Interviewer: The target is a tRNA adenosine deaminase from Streptosporangiales: MSIFSAVFCRAADAWTGAETELDDATTIDDVADVMRDACGAAAEGTMVLVMEADDEWFAIVRVDDHSDPRVFLSDVRVVHENPVAALLLDSGEIDAPEEGEGSGQKPYPQPGGDFRLLDDLGTPASDLVSLTTSEGLLPGDVLADVAERAGFGDPLEALRL

The starting design is a 75-residue minibinder: SDEEKEAVVDERRSLTRQRNKLRKELRKALRKGEDASEIKAELDEVISQLKEVLAEYNANKPEHQAFLARKARQQ

This is the structural model for those sequences.
Amino acid sequence: MSIFSAVFCRAADAWTGAETELDDATTIDDVADVMRDACGAAAEGTMVLVMEADDEWFAIVRVDDHSDPRVFLSDVRVVHENPVAALLLDSGEIDAPEEGEGSGQKPYPQPGGDFRLLDDLGTPASDLVSLTTSEGLLPGDVLADVAERAGFGDPLEALRL
Amino acid sequence: SDEEKEAVVDERRSLTRQRNKLRKELRKALRKGEDASEIKAELDEVISQLKEVLAEYNANKPEHQAFLARKARQQ
Repeated sequence: MSIFSAVFCRAADAWTGAETELDDATTIDDVADVMRDACGAAAEGTMVLVMEADDEWFAIVRVDDHSDPRVFLSDVRVVHENPVAALLLDSGEIDAPEEGEGSGQKPYPQPGGDFRLLDDLGTPASDLVSLTTSEGLLPGDVLADVAERAGFGDPLEALRL
Repeated sequence: SDEEKEAVVDERRSLTRQRNKLRKELRKALRKGEDASEIKAELDEVISQLKEVLAEYNANKPEHQAFLARKARQQ
């Protein structure tokens, strides 16, 4: 499974974005380093990394300046199947689901992590959960909505297409 | 029809997978200094097709989302 990954950097109330790769990342701190390297001088502000995995799940990582990374995973069950998703467990904010939960019932997405990581970027925790668990919304649609609310909708669209 | 909606969603997912795979292959080829012209051409074609499918999906977005919600409840 291949993952689209991009970092968005806010400086002077404007967002810029760049596609990244996480193939060599082994810890959440490695992910934060990728974000800071991509943002350069803008790394003193807000940095948001998005991951989209074949329109099946998504994740968001946020770093503000030198703060600890905050993470959100749309469906924690994917940590059993995907090493990049499993990497997010290193943040300590996500509890891996029991093996039985992932194994046979019609799945609802089970979001995990810091549900408030986008509170000040236009997506309160209740909306983030509602969008993520809505049966009719694909991961790409949710990310587009979240990005638009935060102000990086146009850069995201340009990088995905 | 529901068959048409399913076909659009299936194609969107398929093209998204292809784009993600080809972007990864392109990055690997460029990192190794290999000729990436064929990969780039395939990626451009997939992106062109993905734009068309997304335009169709978005033109009838509420209907596609309602179809997906019905399908999820029936599964």

How does it sit?

Designer: All the structures and outcomes here are computational predictions, judged at the interface, rather than measurements. The binder's first helix faces an acidic surface: Arg12 pairs with the target's Asp55 and Asp141, while Arg23, Arg27 and Arg31 reach the target's Glu19 and Glu21 between them. On the second helix, Ile47, Leu50, Lys51 and Leu54 gather around target Leu161, Tyr57 hydrogen-bonds to target Asp141, and the far end lies along target Glu135 to Leu138.

Interviewer: The first trial is N20K. What does that replace?

Designer: Asn20, on the first helix, rests against target Ser2 and hydrogen-bonds to target Asp54. Lysine is predicted to weaken binding greatly, and no reliable bound arrangement emerges. Despite the acid nearby, this spot may need a short polar side chain. The starting sequence remains the working design.

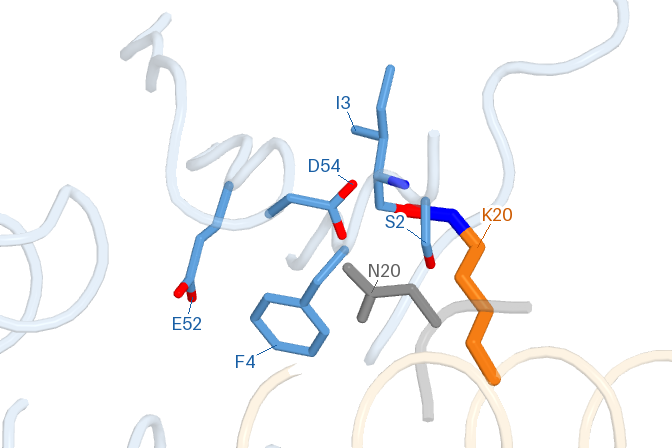
N20K is shown with the old side chain gray, the new one orange, and target residues including Ser2 and Asp54 blue. Only one of the repeated predictions is pictured each time, with dashes for its possible hydrogen bonds; a bond that most other predictions lack is treated as absent in the text.

Interviewer: What about K21I together with L68N?

Designer: Lys21, on the first helix, only grazes target Ser2, while Leu68, on the second, lies against target Gly136 and Leu138. The modelled interface improves greatly, and both substitutions enter the working design. Ile21 makes no consistent contact, but Asn68 hydrogen-bonds to the backbone of target Gly136. Binder Arg13 takes over target Asp55 from Arg12, and binder Arg17 pairs with target Asp54. An amide plausibly suits the exposed loop backbone, though neither substitution can take sole credit.

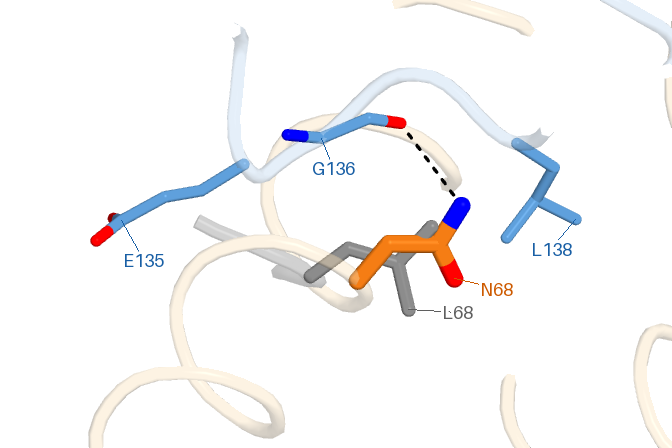
L68N is shown beside target Glu135, Gly136 and Leu138.

Interviewer: How does Y57L fare?

Designer: The binder's Tyr57 both touches and hydrogen-bonds to target Asp141. Leucine is predicted to be very damaging, leaving the binder's placement uncertain. It has neither the ring's reach nor the hydroxyl, so it probably makes a poor partner for a carboxylate.

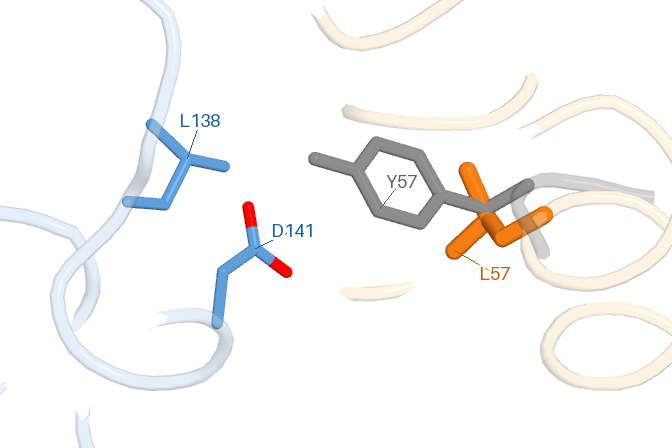
Y57L is shown with target Leu138 and Asp141.

Interviewer: And L50M, on the same helix?

Designer: In the working design, Leu50 just brushes target Arg160. Methionine is expected to hurt badly, and there is no dependable model of the complex. So faint a contact doesn't explain the result.

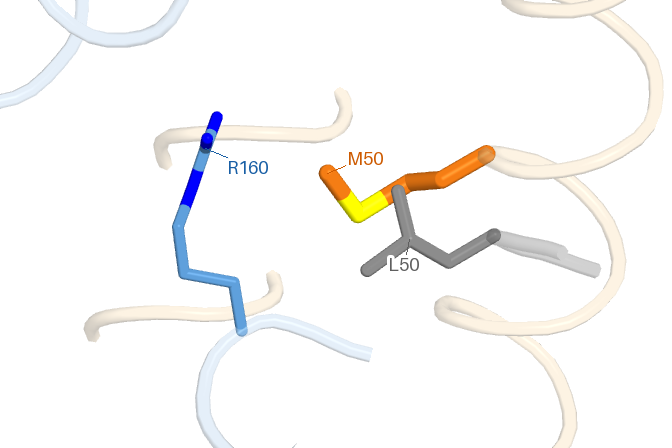
L50M appears next to target Arg160.

Interviewer: What happens with R19E, on the first helix?

Designer: Binder Arg19 lies against target Phe4, forms a salt bridge with target Glu19, and hydrogen-bonds to the backbone of target Leu159 and Arg160. Glutamate is predicted to weaken binding sharply, with no convincing docked position. It cannot donate those hydrogen bonds and would likely repel the target's glutamate.

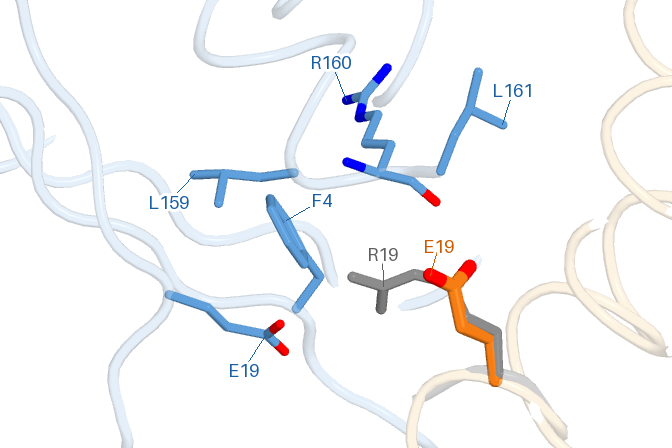
R19E is laid onto the earlier pose, near target Phe4, Glu19, Leu159 and Arg160.

Interviewer: What does N68T do?

Designer: Binder Asn68 sits against target Gly136 and bonds to its backbone. With threonine, the modelled interface deteriorates markedly. Thr68 still touches that glycine but loses the hydrogen bond, and binder Arg13 and Arg19 shed some contacts too. Polarity alone seems insufficient, perhaps because threonine's hydroxyl falls short. Asn68 stays.

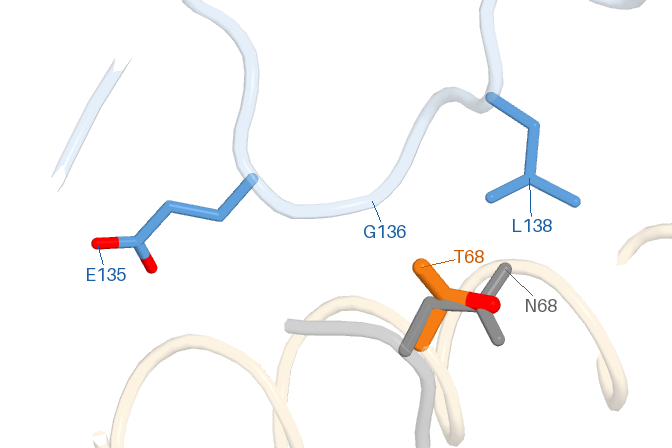
N68T is drawn with target Glu135, Gly136 and Leu138.

Interviewer: How about R23Q?

Designer: Arg23, on the first helix, pairs with target Glu19 and hydrogen-bonds to the backbone of target Leu159 and Leu161. The substitution is predicted to be advantageous and joins the working design. Gln23 hardly reaches target Glu19, but binder Leu54 regains contact with target Leu161, and binder Gln65 bonds to the backbone of target Glu135. Possibly the arginine is dispensable because binder Arg19 already serves much the same patch.

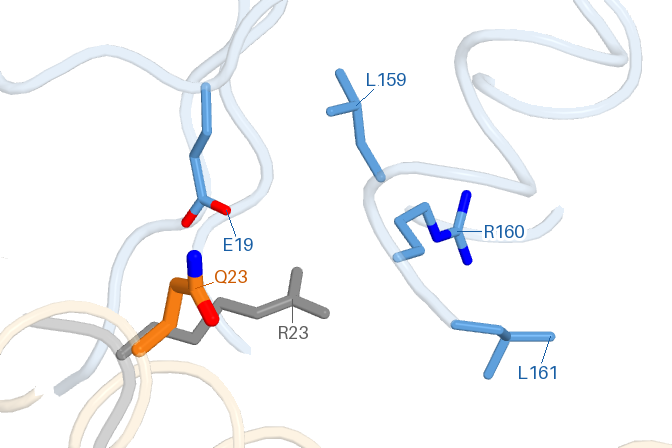
R23Q is shown near target Glu19, Leu159, Arg160 and Leu161.

Interviewer: And L54F?

Designer: Leu54, on the second helix, rests on target Leu161. Phenylalanine is predicted to strengthen binding, and it is carried forward. It touches the same leucine, while the backbone bond from binder Gln65 disappears. The broader ring may cover that hydrophobic side chain more fully, though the contacts alone don't establish this.

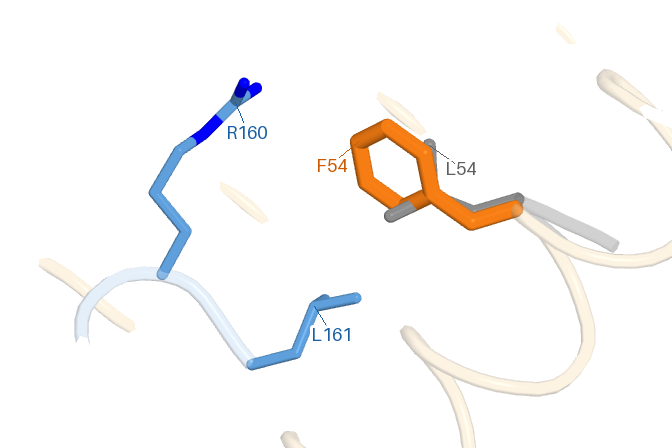
L54F is drawn beside target Arg160 and Leu161.

Interviewer: What comes of combining I47P and L50F?

Designer: Binder Ile47 and Leu50 now both contact target Leu161. The pair is predicted to be severely damaging, and the binder has no trustworthy placement. Proline could disrupt the second helix and phenylalanine could crowd the cluster, but their effects can't be separated.

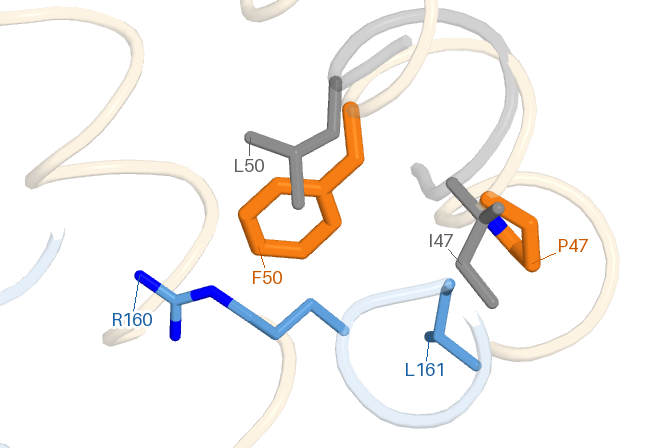
I47P and L50F appear with target Arg160 and Leu161.

Interviewer: What about Y57S?

Designer: Binder Tyr57 still holds its hydrogen bond to target Asp141. Serine is expected to hurt considerably, and the bound arrangement becomes uncertain. It offers a hydroxyl on a much shorter side chain. Taken with the leucine result, this suggests that the position needs both reach and a hydrogen-bond donor.

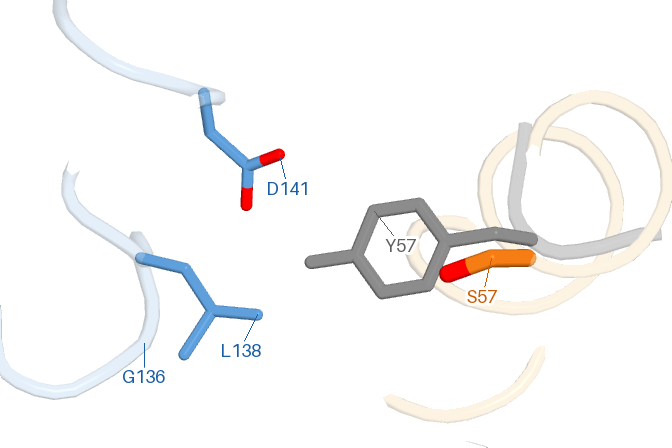
Y57S is overlaid on the earlier pose, with target Gly136, Leu138 and Asp141.

Interviewer: The next trial pairs V9I with R17L. Where do they sit?

Designer: Both are on the first helix. Val9 skims target Asp55 and Leu138, while Arg17 touches target Ser2 and forms a salt bridge with target Asp54. Together they are predicted to weaken binding greatly, without a credible complex. Losing the charge pair is a plausible cause, although the larger isoleucine may contribute.

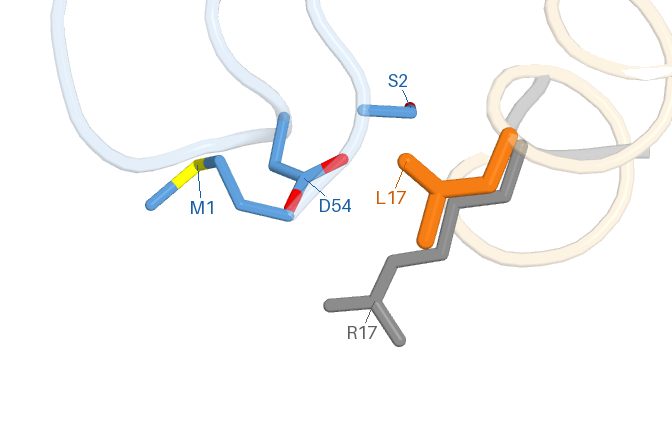
R17L is placed on the earlier pose, beside target Met1, Ser2 and Asp54.

Interviewer: And F54L with Y57T?

Designer: Binder Phe54 covers target Leu161, and binder Tyr57 bonds to target Asp141. This combination is predicted to be highly damaging, and no clear binding position emerges. Leucine is already the less favored option at binder position 54, and threonine, like serine, is probably too short to reach the aspartate. How the loss divides between them is unknown.

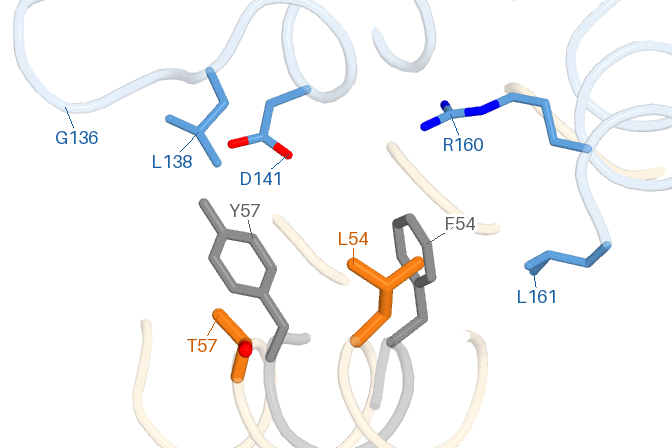
F54L and Y57T are laid onto the earlier pose, near target Asp141 and Leu161.

Interviewer: How does R27H turn out?

Designer: Arg27, on the first helix, forms salt bridges with target Glu19 and Glu21. Histidine is expected to hurt a great deal, and its contacts can't be reliably assigned. Being shorter and mostly uncharged at neutral pH, it is unlikely to bridge those acids.

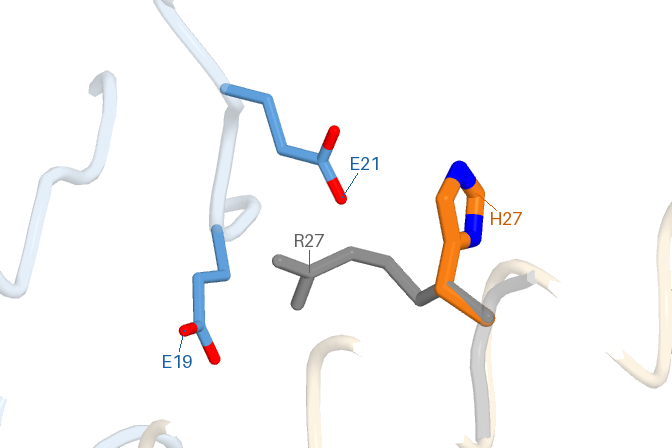
R27H is overlaid on the earlier pose, with target Glu19 and Glu21.

Interviewer: And R27K at the same position?

Designer: It replaces the same arginine between target Glu19 and Glu21. Lysine is also predicted to weaken binding sharply, with no dependable placement. Positive charge alone therefore seems inadequate. Arginine's broad guanidinium group can donate hydrogen bonds in several directions, which may let it hold both carboxylates.

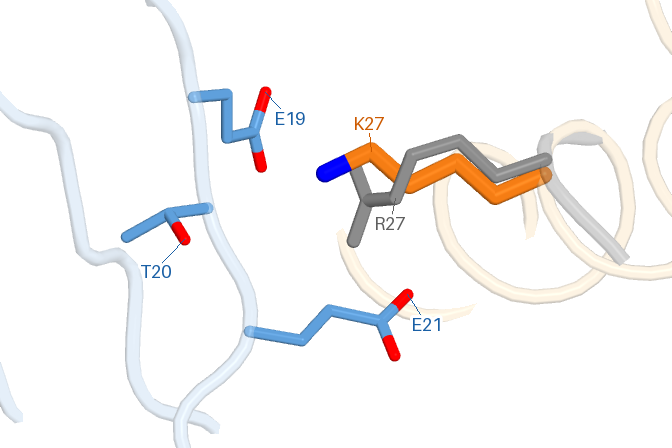
R27K is set on the earlier pose, near target Glu19, Thr20 and Glu21.

Interviewer: What about R19M plus K24I?

Designer: Binder Arg19 engages the target's Phe4, Glu19 and the backbone of Leu159 and Arg160. Lys24, further along the first helix, pairs with target Asp23. The substitutions are predicted to be very damaging, leaving the complex ill-defined. Each removes a salt bridge that a hydrophobic side chain cannot replace, so either or both could be responsible.

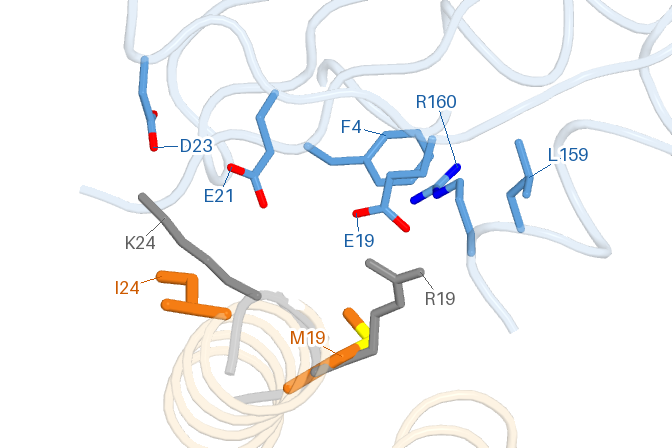
R19M and K24I are laid onto the earlier pose, with target Phe4, Glu19 and Asp23.

Interviewer: What does R19V do alone?

Designer: It replaces binder Arg19, with that same ring contact, salt bridge and backbone bonding. Valine is predicted to weaken binding greatly, and the binder finds no convincing position. Glutamate, methionine and valine all lack positive charge and side-chain hydrogen-bond donors, which suggests that this site depends on those features.

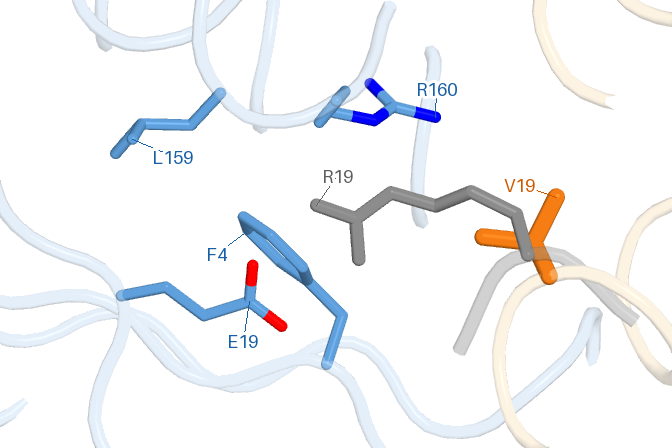
R19V is overlaid on the earlier pose, near target Phe4, Glu19, Leu159 and Arg160.

Interviewer: How do R17N and F54W fare together?

Designer: Binder Arg17 contacts target Ser2 and pairs with target Asp54, while binder Phe54 meets target Leu161. They are expected to hurt severely, with no reliable bound structure. Asparagine gives up charge and length, and tryptophan might be too bulky, but this trial isolates neither effect.

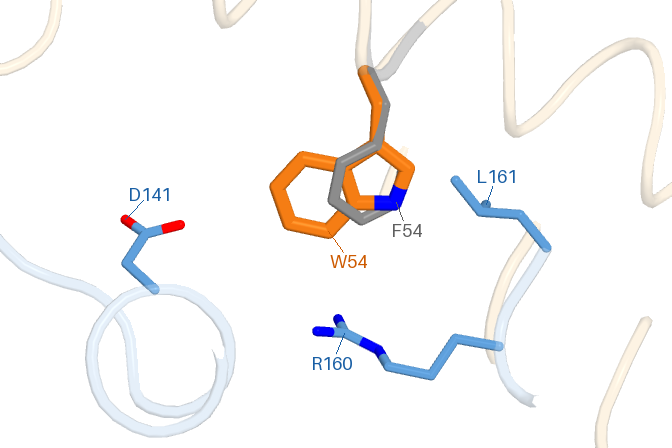
F54W is placed on the earlier pose, beside target Asp141, Arg160 and Leu161.

Interviewer: And R13L with R27Q?

Designer: On the first helix, Arg13 pairs with target Asp55, and Arg27 with target Glu19 and Glu21. The combination is predicted to be strongly damaging, and the binder's position is unresolved. Removing salt bridges at separate acidic patches probably loosens the helix's hold, though neither substitution can be blamed alone.

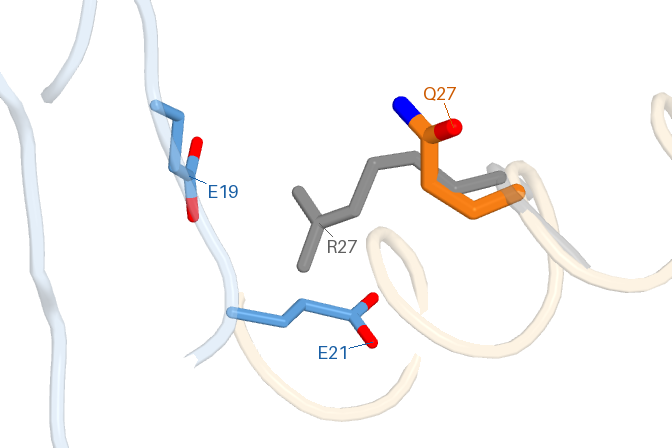
R27Q is laid onto the earlier pose, with target Glu19 and Glu21.

Interviewer: Which design comes out best overall?

Designer: The working design carrying K21I, R23Q, L54F and L68N. Its interface is confidently modelled and predicted to be far better than the starting one. Its sequence is: SDEEKEAVVDERRSLTRQRNILQKELRKALRKGEDASEIKAELDEVISQLKEVFAEYNANKPEHQAFNARKARQQ

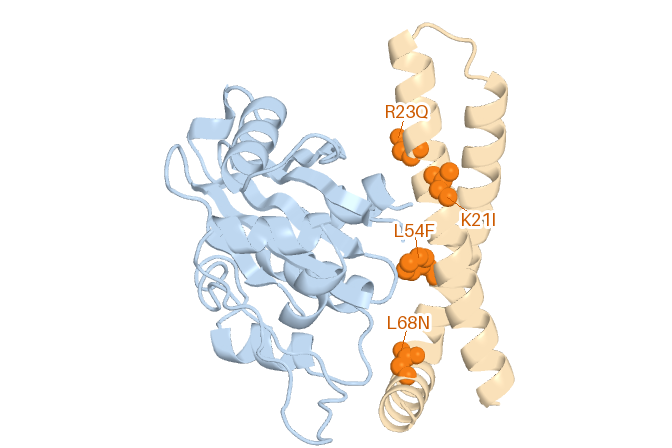
The final complex shows the target in pale blue and the binder in pale orange, with the side chains from K21I, R23Q, L54F and L68N as orange spheres.

Interviewer: So what does this target want from a binder?

Designer: The predictions favor a positively charged first helix, especially Arg19 for the target's Glu19 and nearby backbone, and Arg27 across target Glu19 and Glu21. Binder Arg12, Arg13, Arg17, Lys24 and Arg31 add salt bridges, though none is tested alone. Charge isn't favored everywhere: neutral amides do better at binder positions 20 and 23.

On the second helix, they favor hydrophobic Ile47, Leu50 and Phe54 around target Leu161, Tyr57 reaching target Asp141, and Asn68 bonding to the backbone of target Gly136. They argue against replacing the binder's Arg19 or Arg27, shortening Tyr57, or assuming that similar side chains are interchangeable, since R27K, L50M and N68T are all expected to hurt badly.